# Side-chain edits in a nanobody designed against Prp

The target was the ribosomal processing cysteine protease Prp: MIEIYETSTSLAVNGHANAGVKGESVPCEAVTAMINMFVMGADHYQNIEYELESGHFYINTKQIVYVCDPILKALKLGLQSVAEAYPEYISYEKA

The starting nanobody, numbered sequentially along its chain, was: QVQLQESGGGLVQPGGSLRLSCAASGFKFSAFTMGWFRQAPGKEREFVAASTSSGSTTNYADSVKGRFTISTDNAKNTVYLQMNSLNSGDTAVYYCAATLSKFLYYSNPDYYDYWGQGTQVTVSS

The two are predicted to dock like this:
């Protein structure tokens, strides 16, 4: 299960889809691609601090400068979209 | 709703021990790093200890290393702080807190989203 958490100050993505079951790697790959796109895109405009390791992504969103706000919004919308498309594998919680 | 509730505070003599507990609800405990902070009267809230929910990463303030031990029980959604060799400098209100950060921001109270109400620890001769 991939679990996405949004708070007023942060965005986190934790866990893995069940590897080795046909079709389950696609949700994990989609999430990974969106995180990488965000990191590379935001890094073009500012130095960003984030945590990234196997099964874990965390960013404090208060650090995001104005020009990167659309990039962060795109990440959030994309993550929400895949959570809606793959509810058995991905959850999105806004706290 | 998210709730963090500390317990186990009290009055203790110098050299004594206490064990604090913090019961968590309203969020997936396994996703969070749990921290302990403390605040003495007239002072800023200071970092004491933090642990990932799995216990895989633990961190301590220098002033408590070797005396305090943080631990977790995922089955009970609970984090503990074992405090040994207490002295008057440990007198404070102790707060439990939770963050989604695992390793960059564990000692900074500004990066914790959820906080308990605190439990008083008093060390007096």
């Amino acid at each position: 299960m991939i679990e996405i958490y949004e708070t007023s100050t942060s965005l986190a993505v934790n866990g893995h889809a069940n590897a080795g079951v046909k079709g389950e790697s696609v949700p994990c790959e989609a999430v990974t691609a969106m995180i990488n796109m965000f990191v590379m895109g935001a890094d073009h405009y500012q130095n960003i601090e984030y945590e990234l390791e196997s099964g874990h992504f965390y960013i404090n969103t208060k650090q995001i400068v104005y020009v990167c706000d659309p990039i962060l919004k795109a990440l959030k919308l994309g993550l929400q979209s895949v959570a809606e498309a793959y509810p058995e594998y991905i959850s999105y919680e806004k706290a | 709703q998210v709730q963090l509730q500390e317990s186990g505070g009290g009055l203790v003599q110098p050299g004594g021990s206490l064990r604090l507990s913090c019961a968590a609800s309203g969020f997936k405990f396994s996703a969070f790093t749990m921290g302990w902070f403390r605040q003495a009267p007239g002072k800023e809230r200071e970092f004491v200890a933090a642990s990932t929910s799995s216990g895989s990463t633990t961190n301590y303030a220098d002033s408590v290393k070797g005396r305090f031990t943080i631990s977790t029980d995922n089955a009970k959604n609970t984090v503990y702080l074992q405090m040994n060799s207490l002295n008057s400098g440990d007198t404070a209100v102790y707060y439990c807190a939770a963050t989604l950060s695992k390793f960059l921001y564990y000692s900074n109270p500004d990066y914790y989203d959820y906080w308990g109400q605190g439990t008083q620890v008093t060390v007096s001769s």

All structures and binding outcomes described here were predicted by computation, and none came from an assay.

## The CDR3 loop around target Y5 and Y58

The first variant, S101Y+Y105F, scored far below the starting design and had no reliable pose. In the starting binder, S101 hydrogen-bonded to target E51 and Y105 to target E49, and both lay against target Y58. Crowding at 101 or the loss of the hydroxyl at 105 could have been responsible.

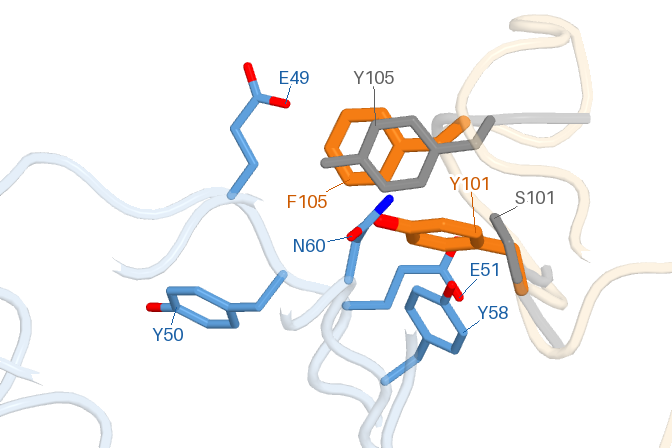
S101Y+Y105F near target E49, E51 and Y58, with old side chains in gray, new ones in orange and target residues in blue. Each close-up shows one of several predicted models, with close polar atoms joined by dashes; the description keeps to bonds found in a majority of the models.

L100G+Y114T also scored far below the start, which remained the current lead. Binder L100 had rested on target Y5, A12 and Y58, whereas Y114 only grazed target T7 and A95. No dependable pose emerged, perhaps because glycine left the leucine's hydrophobic patch uncovered.

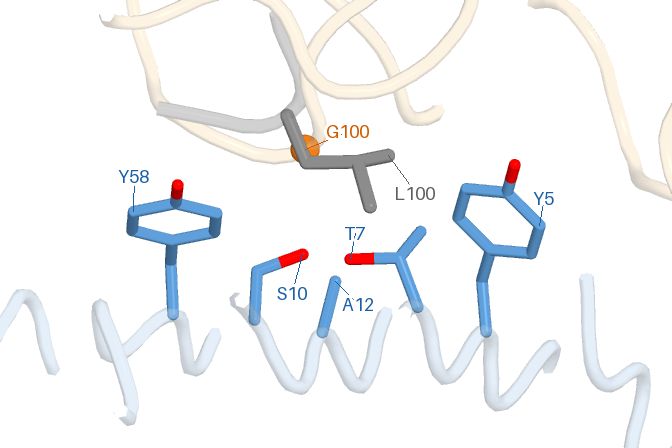
L100G beside target Y5, A12 and Y58.

With S101G+Y111G, the design fell far below the current lead and could not be placed with confidence. The edits removed the serine hydroxyl that bonded to target E51 and the ring that lay on target N60. Two glycines may also have loosened the loop.

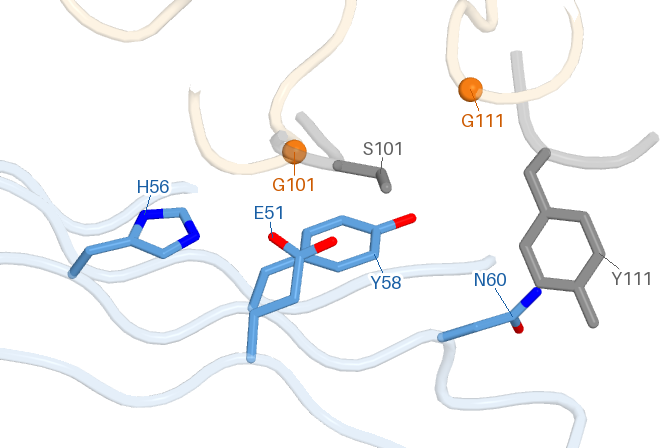
S101G+Y111G with target E51, Y58 and N60.

L100W alone scored far below the current lead, leaving the pose uncertain. Tryptophan is hydrophobic like leucine, but its broad, rigid ring was probably too large for the space among target Y5, A12 and Y58.

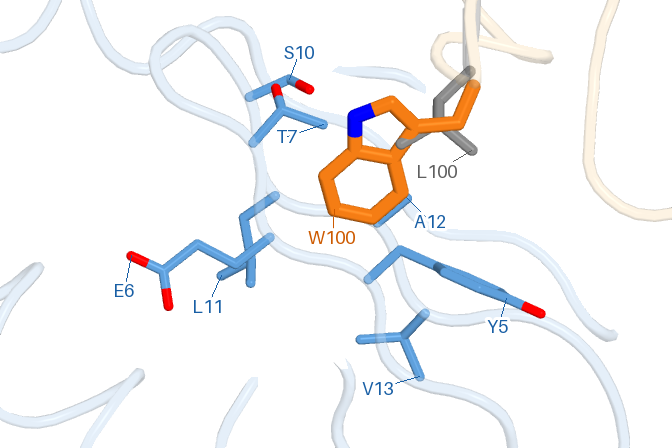
L100W, laid onto the earlier design's pose, near target Y5, T7 and A12.

A31L+L100I likewise came out far below the current lead, without a credible pose. Both original residues touched target Y5. Leucine added bulk at binder position 31, and isoleucine moved the branch at 100 closer to the backbone, so either might have spoiled the fit.

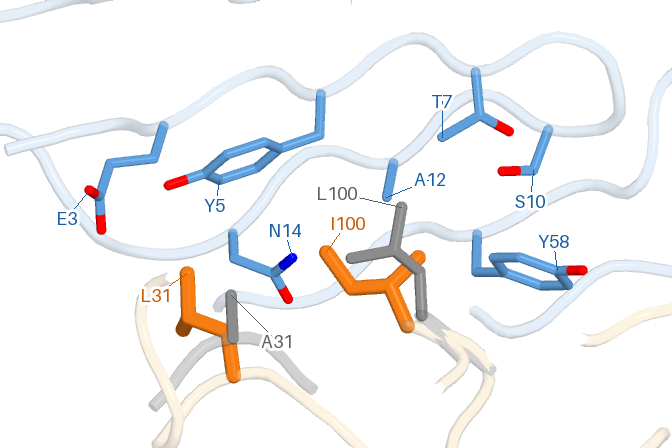
A31L+L100I around target Y5, A12 and Y58.

## Packing near target H56, T7 and A12

F103Y+Y114F scored above the starting design and became the current lead. Binder Y103 kept the backbone hydrogen bond to target E51 and the packing on E51 and E53, and it also reached target H56. F114 settled against target T7, which the tyrosine had only brushed. Closer packing at either site could have explained the gain.

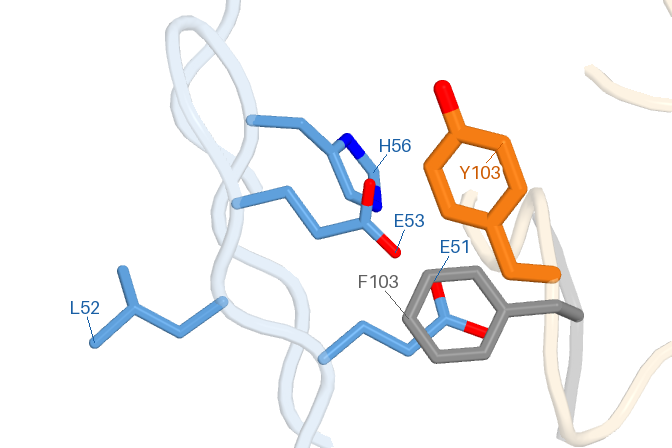
F103Y beside target E51, E53 and H56.

The next variant, L100M+Y103F, scored above that design and replaced it, carrying F114 forward. Binder M100 retained the leucine's contacts with target Y5, A12 and Y58 and added S10 and L11. The restored F103 still touched target H56, so that contact did not require a hydroxyl. Methionine's flexible, unbranched chain plausibly fitted the patch better, although its effect was not isolated.

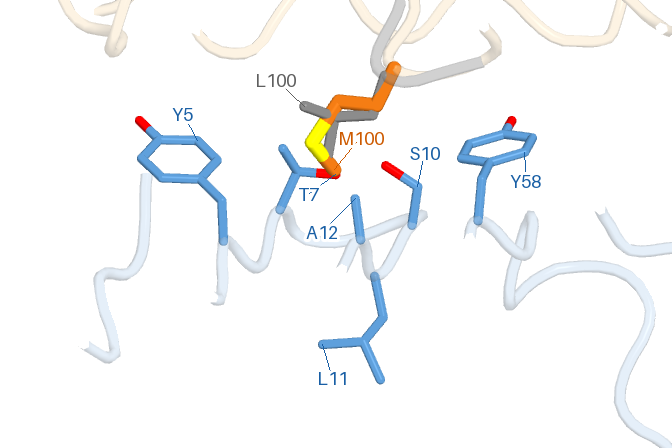
L100M among target Y5, S10, L11, A12 and Y58.

## The strand edge at target E51

F32P+L104W scored far below the current lead and yielded no trustworthy pose. Binder F32 had packed on target Y5, while L104 lay against target E51 and bonded to it through the backbone. Proline removed an aromatic contact and may have distorted CDR1, so the result said little about tryptophan at 104.

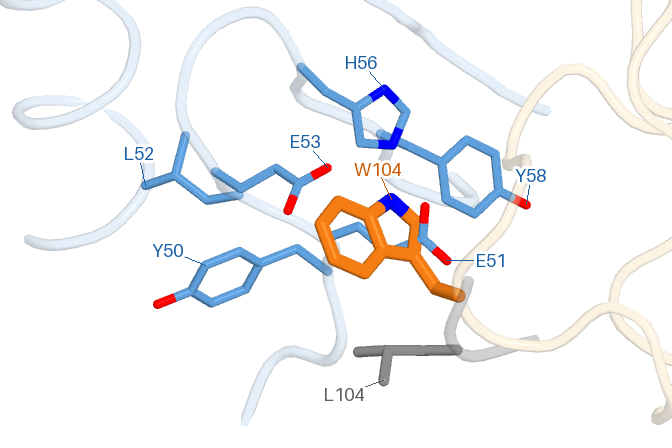
L104W, laid onto the earlier design's pose, near target Y50, E51 and E53.

L104Y scored above the current lead and took its place. The tyrosine preserved both the backbone bond and the packing at target E51, and it added a hydrogen bond to target E53. As this was the only edit, the gain was attributable to it, most likely because its hydroxyl could donate to a carboxylate, which leucine's side chain cannot do.

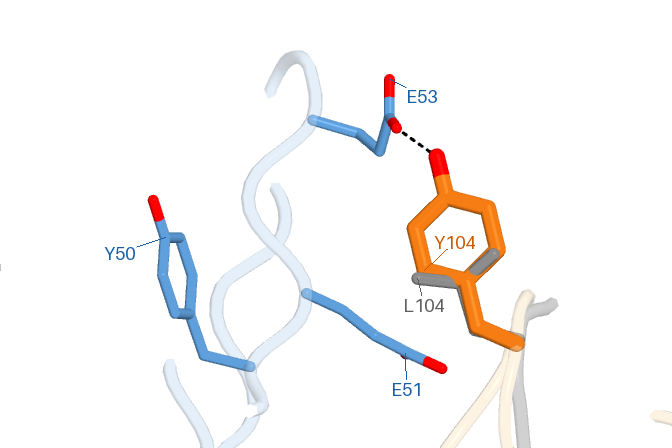
L104Y with target E51 and E53.

Y105K scored below this new lead. Binder Y105 had spread across target E49, Y50, E51 and Y58 and hydrogen-bonded to the backbone of Y50. Lysine packed only on E49, forming a salt bridge there and a backbone bond to E51, while binder Y104 gained packing on target E53. The charge pair apparently did not make up for the ring's broad coverage.

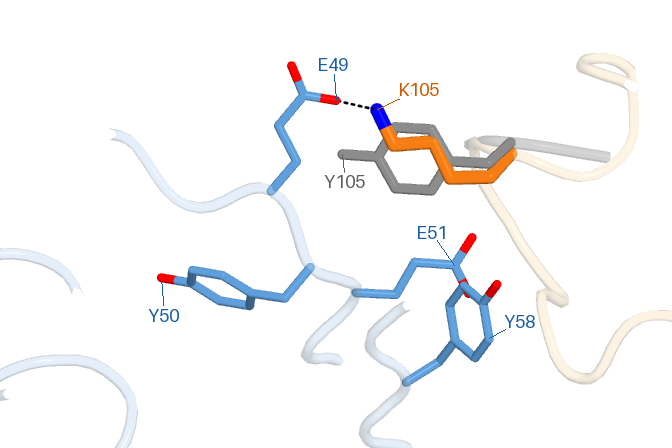
Y105K near target E49, Y50, E51 and Y58.

S101F+Y104E fell far below the current lead, with no well-defined pose. Phenylalanine at 101 could not reproduce the serine's hydrogen bond to target E51. Glutamate at 104 replaced a hydrogen-bond donor with a negative charge beside target E51 and E53, where repulsion would be expected.

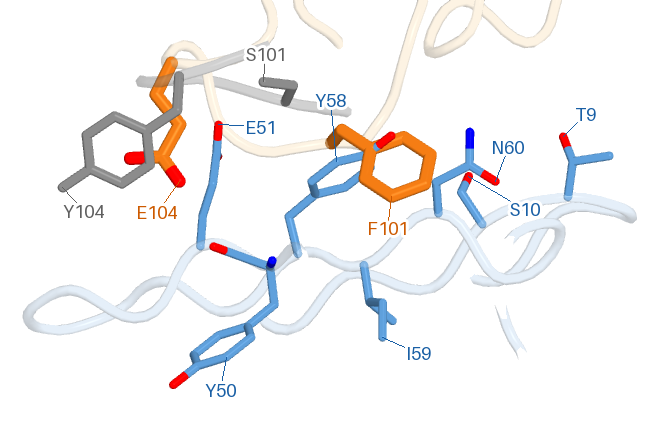
S101F+Y104E, laid onto the earlier design's pose, near target Y50, E51 and Y58.

M100F+F103T also scored far below the current lead, and its placement was unreliable. It put a rigid ring where methionine had fitted among target Y5, A12 and Y58, and removed the ring that covered target E51, E53 and H56. Either change might have sufficed.

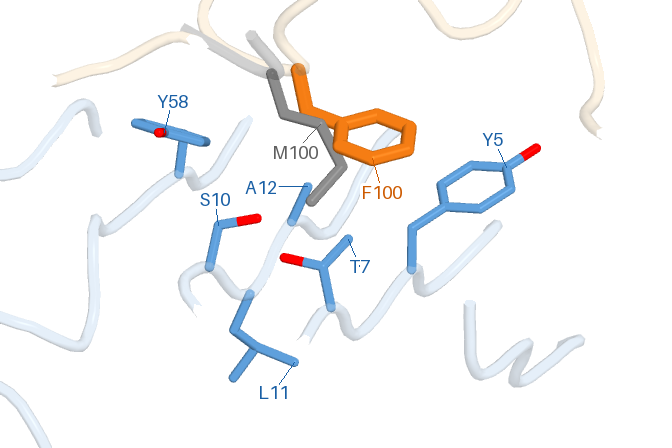
M100F among target Y5, S10, L11, A12 and Y58.

On its own, F103S scored far below the current lead and left no convincing pose. Serine could in principle still make the backbone bond to target E51, which suggested that the phenyl ring itself mattered, by packing on target E51, E53 and H56 or by supporting the loop's shape.

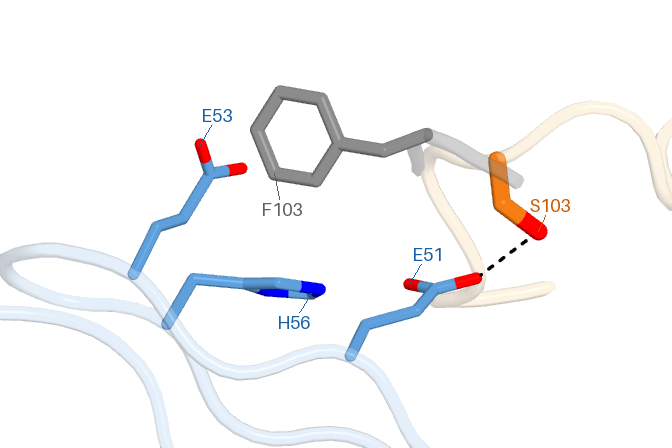
F103S beside target E51, E53 and H56.

## The surface around target E49, Y58 and N60

Y111F scored about level with the current lead and was not carried forward. The binder lost its hydroxyl bond to target E49, but the ring now packed on that residue and still lay on target Y58 and N60. The backbone bond to Y58 also persisted, and the hydroxyl thus seemed dispensable.

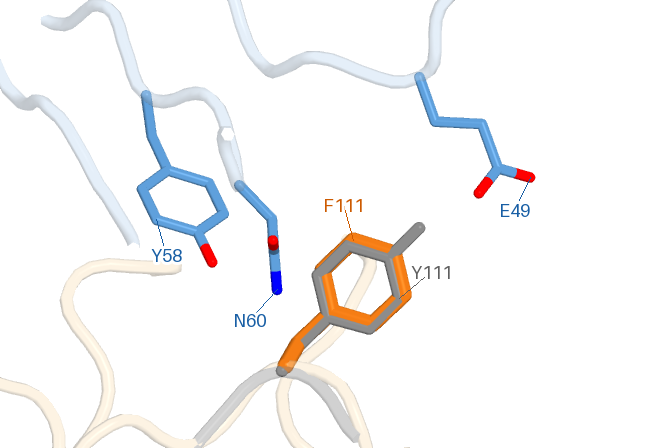
Y111F with target E49, Y58 and N60.

Y105K+D110E scored below the current lead. Binder K105 again formed a salt bridge with target E49 and a backbone bond to E51, but the tyrosine's packing was gone. Binder D110 had made backbone bonds to target N60 and K62, of which E110 kept only the latter. Since Y105K had already scored lower alone, the cost of D110E remained unclear.

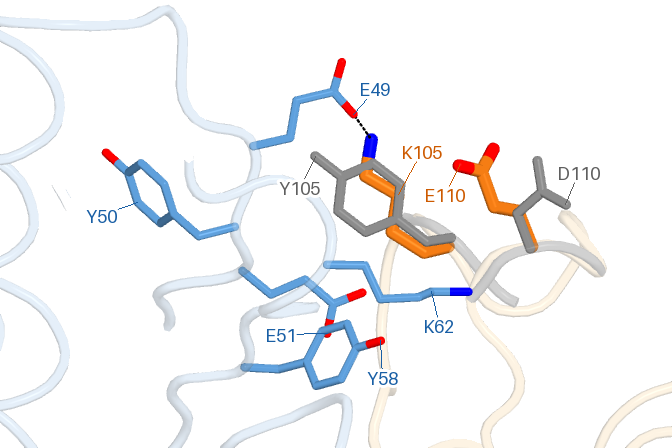
Y105K+D110E near target E49, Y50, E51, Y58 and K62.

M100A+Y111S scored far below the current lead. Of the methionine's contacts, alanine retained only target Y58. S111 merely skimmed target Y58 and N60 and lost the hydrogen bonds to E49 and Y58. Elsewhere, binder K28 gained packing on target E3 but lost its backbone bond to Y5, and binder D110 lost its bond to target K62. Shrinking both side chains appeared to loosen the wider interface.

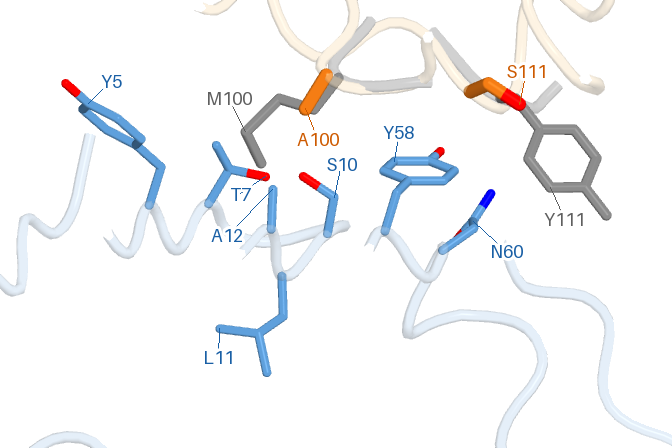
M100A+Y111S with target Y5, A12, Y58 and N60.

## What Prp asks of a binder

The best design overall carried L100M, L104Y and Y114F. It scored far above the start and had a confidently predicted interface.

Its sequence was: QVQLQESGGGLVQPGGSLRLSCAASGFKFSAFTMGWFRQAPGKEREFVAASTSSGSTTNYADSVKGRFTISTDNAKNTVYLQMNSLNSGDTAVYYCAATMSKFYYYSNPDYYDFWGQGTQVTVSS

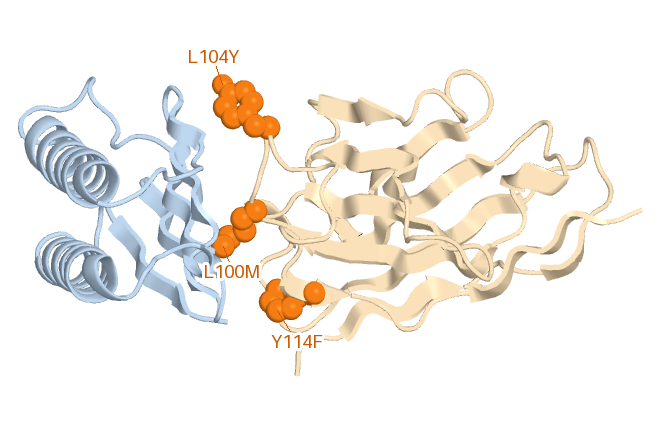
The final complex, with the target in pale blue, the binder in pale orange and side chains that differ from the start as orange spheres.

The predictions favored a CDR3 whose backbone at 102 to 104 bonded to target E51, with aromatic side chains around it. These were phenylalanine or tyrosine at 103 against target H56, tyrosine at 104 reaching target E53, tyrosine at 105 over target E49 to E51, and either ring at 111 on target Y58 and N60. At 100 they favored a medium-sized hydrophobic chain on target Y5, A12 and Y58, with methionine in the best design. Every variant that replaced the small, polar S101 scored far lower, though each carried a second edit.

Supporting contacts came from binder K28, paired with target E3, and from F32 on target Y5. Binder D110 bonded to target N60 and K62, D113 bonded to target T7, T9 and S10, and F114 packed on T7.

The predictions argued against tryptophan at 100, serine at 103 and trading the ring at 105 for a salt bridge. On the weaker evidence of paired edits, they also disfavored very small residues at 100 or 111, isoleucine or phenylalanine at 100, proline at 32, and an acidic residue at 104 facing the target's glutamates.